The target was the gliding motility lipoprotein GldH, from Bacteroidota.

Target sequence: MRNKHLLHLLFWSGSILMLASCDPGRVYEKNEPVSVDGWFYADTREFTVQIPDTSAAYNVFVNIRHTTDFDYSNLWLKLQTLLPDSTRLTDKVELSLADPDGTWHGNCLDGICYTTVLIRTNVHFPKAGYHTFSLTQDMRIDPLPHVLDVGVRIERVSP

Starting minibinder: MDKVLRAYLDGLEDPEDEPFKEAFLKVMEILLDEGYTSREAIIIAQEILKEEFPEFFSSRRGIKK

The two are predicted to dock like this:
């Protein structure tokens, strides 16, 4: 039933896939869909991330998947971070999604763009453990149309 | 107050938003009493209030050509 050629192809394919890994420093990445009608204020997206090491620096990104019908070059977010000690930090963050000339920063295919925006660079976490990042859109329209997915990505900075 | 309406009002914290917030709540009361859901009512209220509060709705918007 199984043949020797199929097993050899899977072995070689597995090796190629491992070599094609382009982000060995990634600690976390997850994306969550929003409503088909857009991103509502009440639909806060939460991401719980285990941070393993307080001595390391990290980069934090927000991922946005949106259609090319998105009307603006930017996306204001409200970011809330719940730390392991129950401290709650609140900040507003502006994502840049396009140049003023309308060129999308993200990777676009078939009218859908995926943009990963660096929002924090070289940050150290005061404690190791679970951190919850909560994202709410802050564009003064509810819902915000043409948003498909919202996500968080965290990378360890290479020494 | 339901979760949807509370989430909207939580974004209206600044003192400069009070005139809009007052008008918004008046429109919302009418629409909810007429049987709209909170989400439907919010969409309608925003369309009604765009003409009276144009600067509120245009803030936070980057230009794309």

Every structure and outcome here is a computed prediction, with nothing measured in a lab.

## A7G

Carrying A7G, the binder was predicted to bind less well than the starting design, which stayed on as the parent. Ala7, in the binder's first helix, had rested against the target's Tyr41 and Ala42. With glycine there, no reliable binding position emerged. Removing the methyl group probably cost both a snug contact and some helix stability.

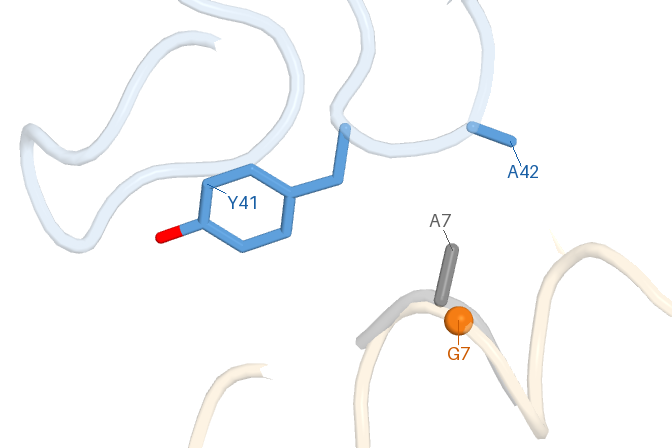
A7G laid onto the parent's pose, with the old side chain in gray, the new residue in orange and the target's Tyr41 and Ala42 in blue. The close-ups each come from a single predicted structure, whose polar contacts are dashed; the text follows the consensus of the predictions, so the two can differ.

## V4A

The V4A change seemed to help predicted binding, and this mutant became the parent. Valine and alanine alike only grazed the target's Ala42 from helix 1, while binder Arg39 lost its salt bridge to the target's Asp43. Those contacts don't explain the gain, though alanine's greater preference for helices might.

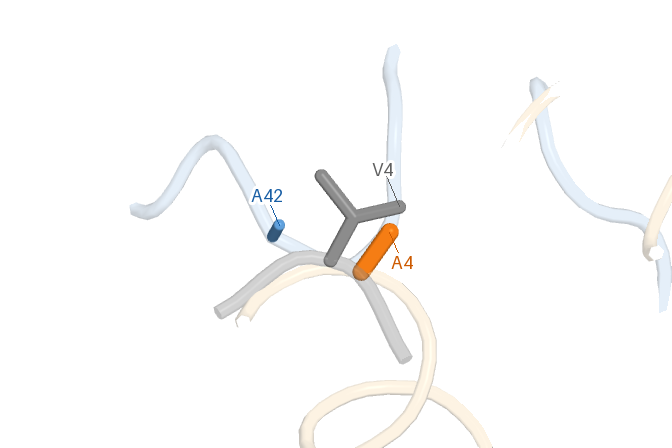
V4A beside the target's Ala42.

## F56E

With F56E, modelled binding deteriorated sharply versus the parent. Phe56, in binder helix 4, had lain against the target's Arg140, and the mutant could not be placed with confidence. Glutamate might look like a natural partner for arginine, but the result suggests that a broad aromatic face mattered more here than an opposite charge.

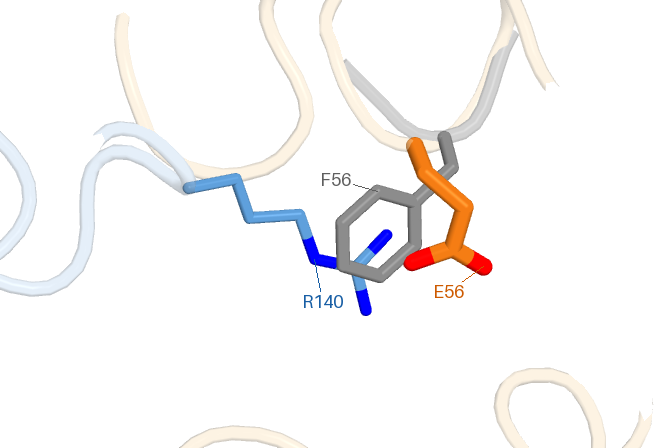
F56E laid onto the parent's pose, with the target's Arg140.

## Y8A/R60P/R61K

The Y8A/R60P/R61K mutant's predicted affinity decreased greatly. In helix 1, Ala8 hardly reached the target's Tyr41 and Asp142, where the tyrosine had nestled. In the binder's tail, Pro60 gave up arginine's salt bridge to target Asp138, its backbone hydrogen bond to Asn74 and its packing against Trp76 and Arg140.

The binder shifted, and its Lys61 took over contacts with the target's Asp138, Trp76 and Met139, apparently without making up for the losses.

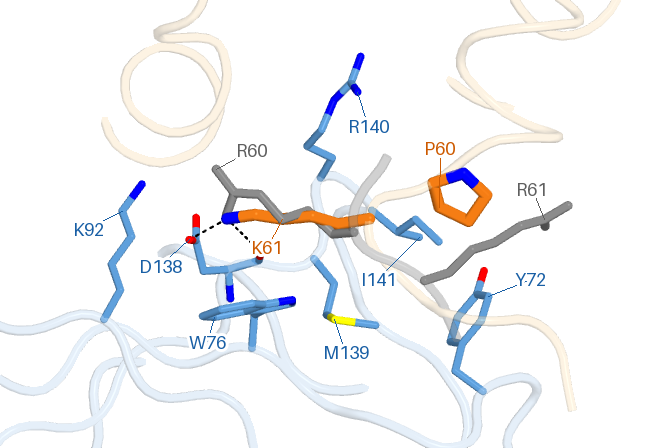
R61K and R60P among target residues including Tyr72, Trp76, Asp138 and Met139.

## D10V/D17M/F57Y

Set against the parent, the computed affinity of D10V/D17M/F57Y came out far behind, with no dependable pose. Binder Asp10 and Phe57 had only brushed the target, but Asp17 in helix 2 had formed a salt bridge with the target's Arg140. Methionine cannot do that, making D17M a plausible culprit, although it was not tested alone.

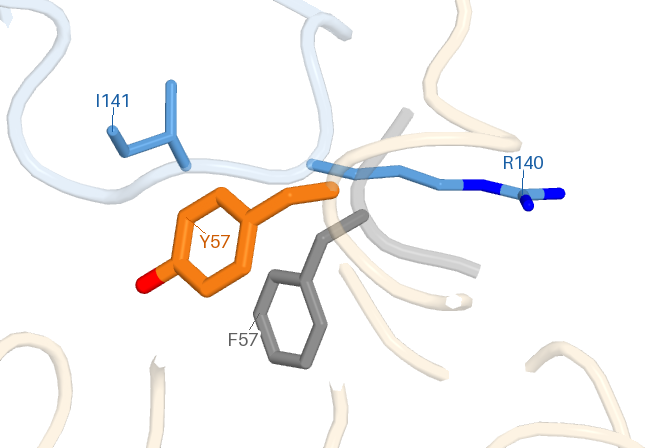
F57Y near the target's Arg140 and Ile141.

## F56N

With F56N, the binder appeared to hold the target far less tightly in the prediction, and its placement became uncertain. Like glutamate, asparagine offered no ring to lie against the target's Arg140. Since asparagine is neutral, the shared problem was probably the loss of phenylalanine's large, flat surface.

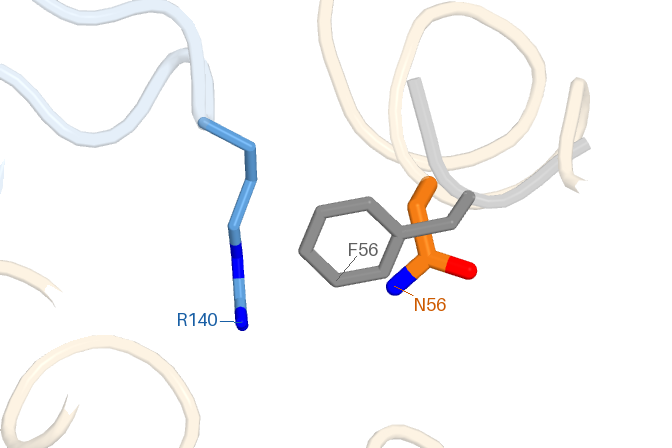
F56N beside the target's Arg140.

## I63Q

Carrying I63Q, the binder was impaired in predicted binding relative to the parent. Ile63, in the tail, had skimmed the target's Ser73 and Pro100, whereas Gln63 hydrogen-bonded through its backbone to Ser73 and Asn74. However, binder Arg60 lost its hold on the target's Asn74, Trp76 and Met139. The new bonds may have come at the price of more valuable contacts.

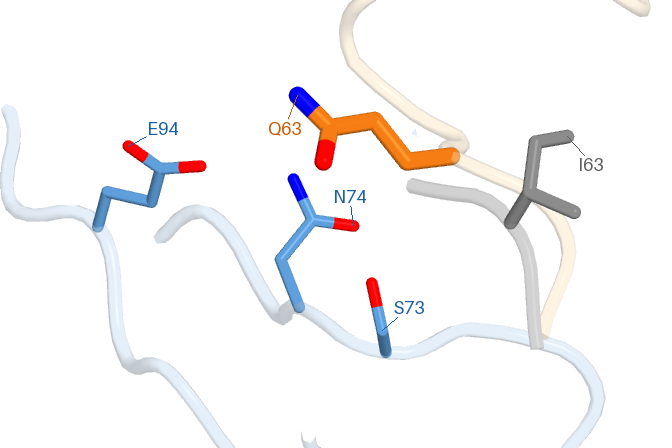
I63Q with the target's Ser73, Asn74 and Glu94.

## Q46V/F56E/R60W

The Q46V/F56E/R60W changes seemed to hurt predicted binding badly, leaving no convincing complex. Gln46, in binder helix 3, had hydrogen-bonded to the backbone of target Asp142, which a valine side chain cannot do. Tryptophan also removed the charge that binder Arg60 had offered target Asp138. F56E was already very damaging alone, so the cost of the other changes remained unclear.

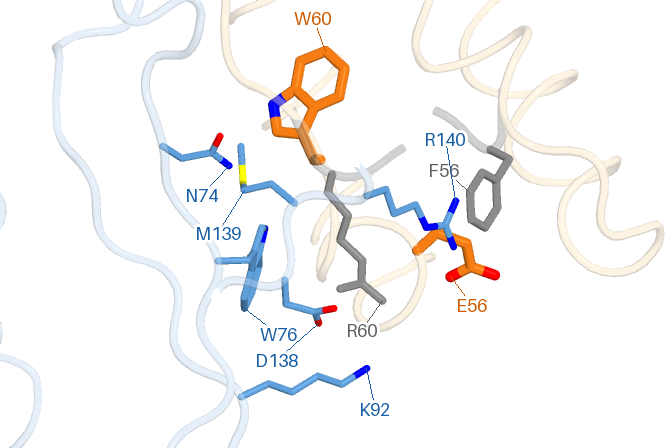
R60W and F56E with target residues including Trp76, Asp138 and Arg140.

## E16Y

With E16Y, computed binding fell below the parent's. Neither residue made lasting contact with the target from this helix 2 position. Elsewhere, binder Arg61 gained a salt bridge to target Asp138, but binder Ser59 lost its hydrogen bond to target Arg140, and binder Arg60 let go of target Asn74 and Trp76. The harm was probably indirect, by a route the contacts don't reveal.

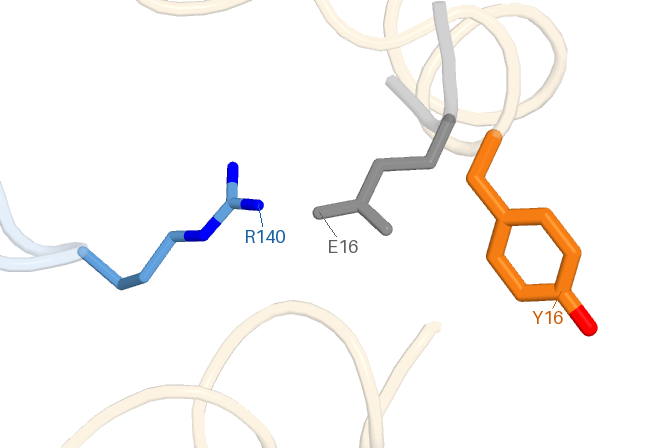
E16Y shown with the target's Arg140.

## Y8F/D17T/I42T

The Y8F/D17T/I42T mutant's modelled affinity dropped steeply, and no trustworthy pose remained. Binder position 8 kept its ring but lost the hydroxyl, while Thr17 lacked the charge to pair with the target's Arg140. Ile42, in binder helix 3, had only lightly touched target Asp142. The missing salt bridge was again a suspect, though the effects could not be separated.

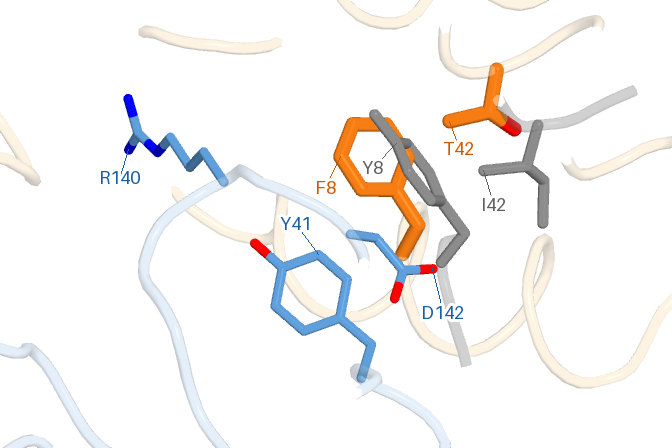
Y8F and I42T near the target's Tyr41, Arg140 and Asp142.

## F57V/R61A/K64N

The predicted affinity of F57V/R61A/K64N trailed the parent's by a wide margin, with no clear docking position. In the binder's tail, Arg61 had leaned on the target's Tyr72, and Lys64 on the target's Gly102 and Trp104. Long, positively charged side chains suit aromatic surfaces, so shortening them may have loosened the tail. Valine at position 57 could also have weakened helix 4.

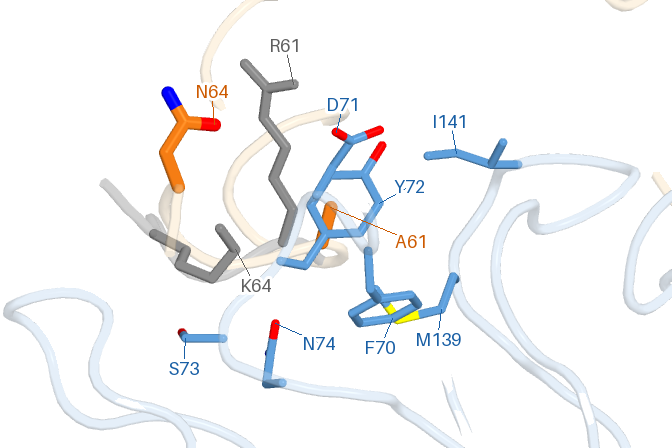
K64N and R61A with target residues including Asp71, Tyr72 and Ser73.

## Q46N/R60E/G62P

With Q46N/R60E/G62P, the binder was predicted to bind much less tightly and had no settled pose. R60E put a negative charge where arginine had paired with the target's Asp138. Binder Gly62 had made backbone hydrogen bonds to target Ser73 and Asn74, an arrangement that rigid proline, lacking an amide hydrogen, could disrupt. The shorter Asn46 may also have fallen out of reach of target Asp142.

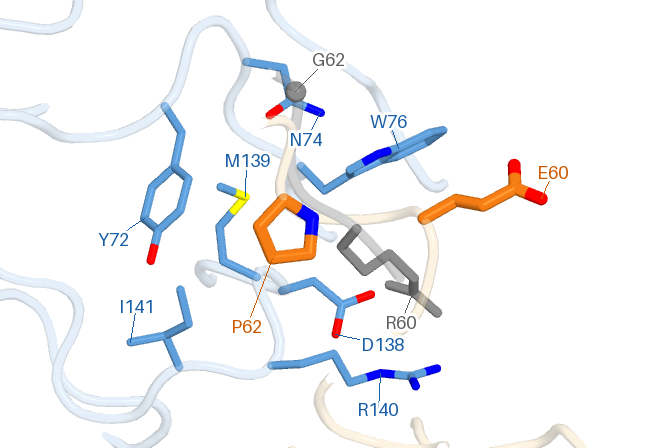
R60E and G62P with target residues including Asn74, Trp76 and Asp138.

## Y8E/R60W/K64V

Carrying Y8E/R60W/K64V, the binder was severely impaired in modelled binding and could not be reliably positioned. Glutamate replaced the ring beside the target's Tyr41 and Asp142, where the aspartate might repel it. The binder's tail also lost the reach and charge of Arg60 and Lys64. Any of these could have contributed.

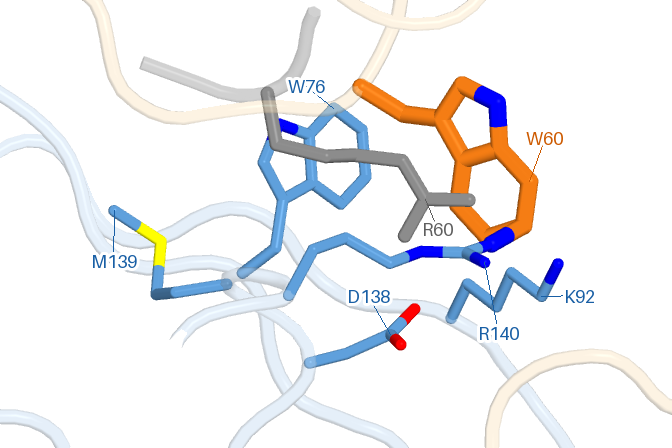
R60W with the target's Trp76, Lys92, Asp138, Met139 and Arg140.

## E29K/I30E/R60P

The E29K/I30E/R60P changes seemed to do great harm to predicted binding, and no credible complex formed. Binder Glu29 and Ile30, in helix 2, had no consistent contact with the target, though a charge in place of isoleucine might disturb the fold. The more direct explanation was the loss of binder Arg60 from its site by the target's Trp76 and Asp138.

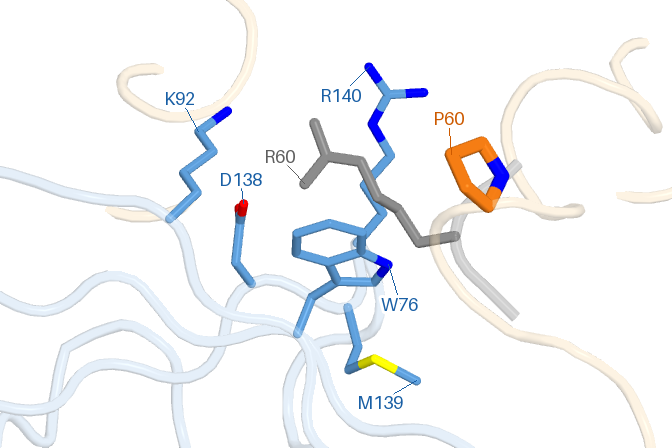
R60P with the target's Trp76, Lys92, Asp138, Met139 and Arg140.

## R60Y

With R60Y alone, computed binding deteriorated drastically versus the parent, and the pose became unreliable. This mutant isolated binder position 60. Arginine had sat close to the target's positive Lys92 and Arg140, so a neutral ring might have seemed a relief. Its salt bridge to target Asp138 and its fit against Trp76, Met139 and Arg140 apparently outweighed any repulsion.

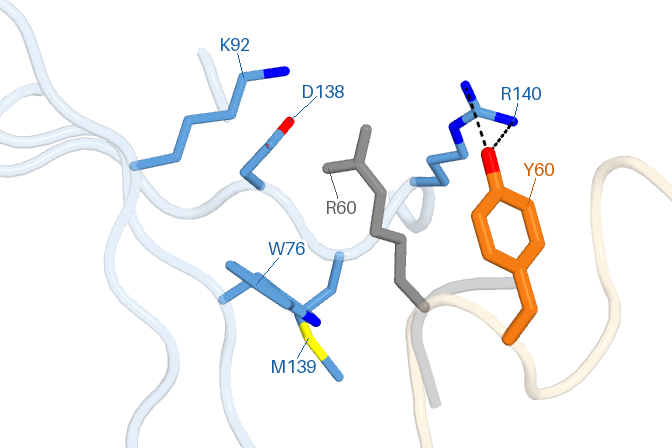
R60Y with the target's Trp76, Lys92, Asp138, Met139 and Arg140.

## I43R

The I43R mutant's expected affinity plunged, leaving no well-defined binding position. In the parent, Ile43 of helix 3 had made only glancing contact with the target's Asp142, too little to explain such a loss. Arginine may have crowded the interface or disturbed the binder's helices, despite the acidic partner nearby.

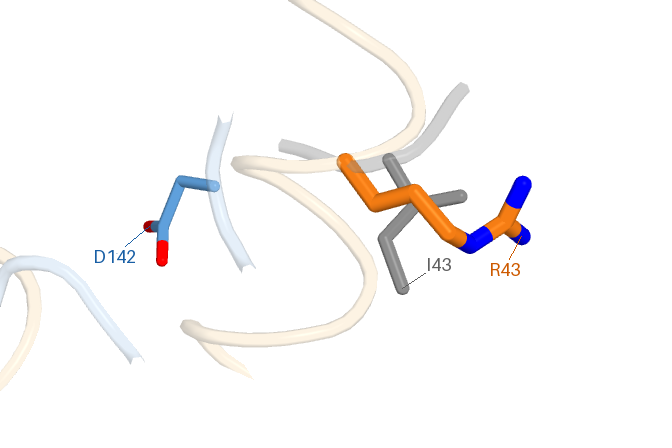
I43R beside the target's Asp142.

## G11A/E13D/R61K

Set against the parent, the predicted affinity of G11A/E13D/R61K came out far ahead, and this mutant became the new parent. Gly11, in helix 1, had scarcely met the target's Lys78, whereas Ala11 settled against the target's Tyr41. In the following loop, Glu13 had lacked a steady partner, but the shorter Asp13 formed a salt bridge with target Lys92.

Binder Lys61 preserved the contact with target Tyr72, while binder Arg60 came away from target Met139. The new packing and salt bridge plausibly drove the gain, perhaps helped by a steadier helix, but no single change can claim the credit.

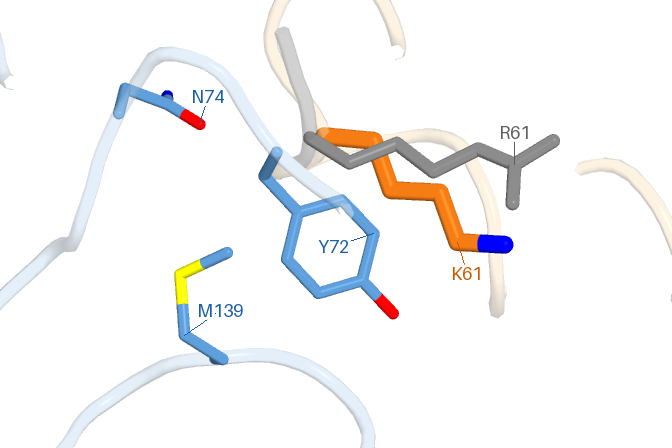
R61K with the target's Tyr72, Asn74 and Met139.

## I42R/K61Y/I63N

With I42R/K61Y/I63N, the binder appeared in the prediction to bind far more weakly than the new parent, and its position was left in doubt. Lys61 had rested on the target's Tyr72, and the backbone of Ile63 had hydrogen-bonded to the target's Ser73. The replacements may have reshaped this stretch of the tail. Arg42 also brought bulk and charge to a helix 3 position that had hardly contacted target Asp142, so the cause remained open.

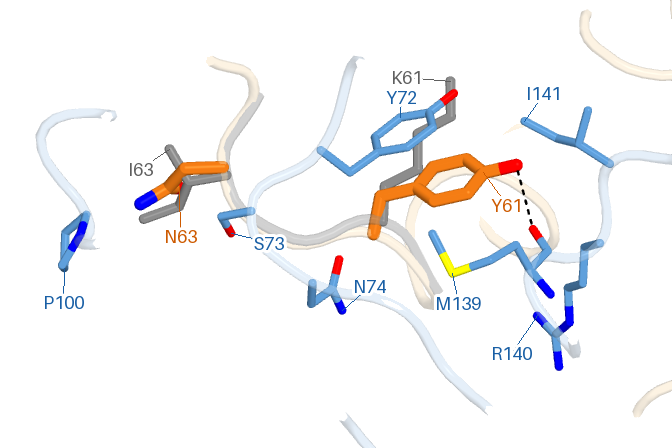
K61Y and I63N with target residues including Tyr72, Ser73, Asn74 and Pro100.

## What GldH wants from a binder

The best design carried V4A/G11A/E13D/R61K and was predicted to bind far better than the start, with a confidently modelled interface.

Final sequence: MDKALRAYLDALDDPEDEPFKEAFLKVMEILLDEGYTSREAIIIAQEILKEEFPEFFSSRKGIKK

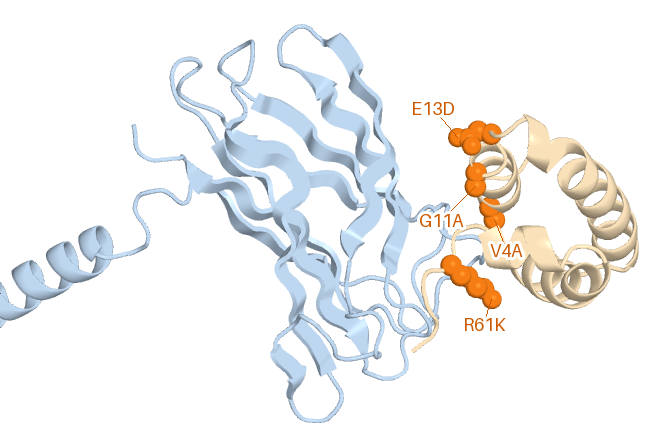
The final complex, with the target in pale blue, the binder in pale orange and side chains that differ from the start as orange spheres.

The predictions favor a binder that surrounds the target's Arg140 with an aromatic ring at position 56, an acid at 17 and a hydrogen-bonding serine at 59. Next door, they favor arginine at 60, reaching the target's Asp138 and Trp76. Single changes support Phe56 and Arg60 most directly, while the case for the others rests on contacts or combined changes.

Along helix 1, the favored pattern is alanine at 4, 7 and 11 with tyrosine at 8, facing the target's Tyr41 and Ala42. Polar contacts extend the interface, with binder Asp13 pairing with target Lys92 and binder Gln46 bonding to the backbone of target Asp142. In the tail, the predictions favor lysine or arginine at 61 against target Tyr72, followed by Gly62 and Ile63, whose backbones bond to target Asn74 and Ser73.

They disfavor glycine at binder position 7, smaller polar residues at 56, arginine at 43 and replacing Arg60. They also argue against chasing new contacts at Arg60's expense: I63Q and E16Y both gained bonds elsewhere while loosening that residue, and both lost predicted affinity.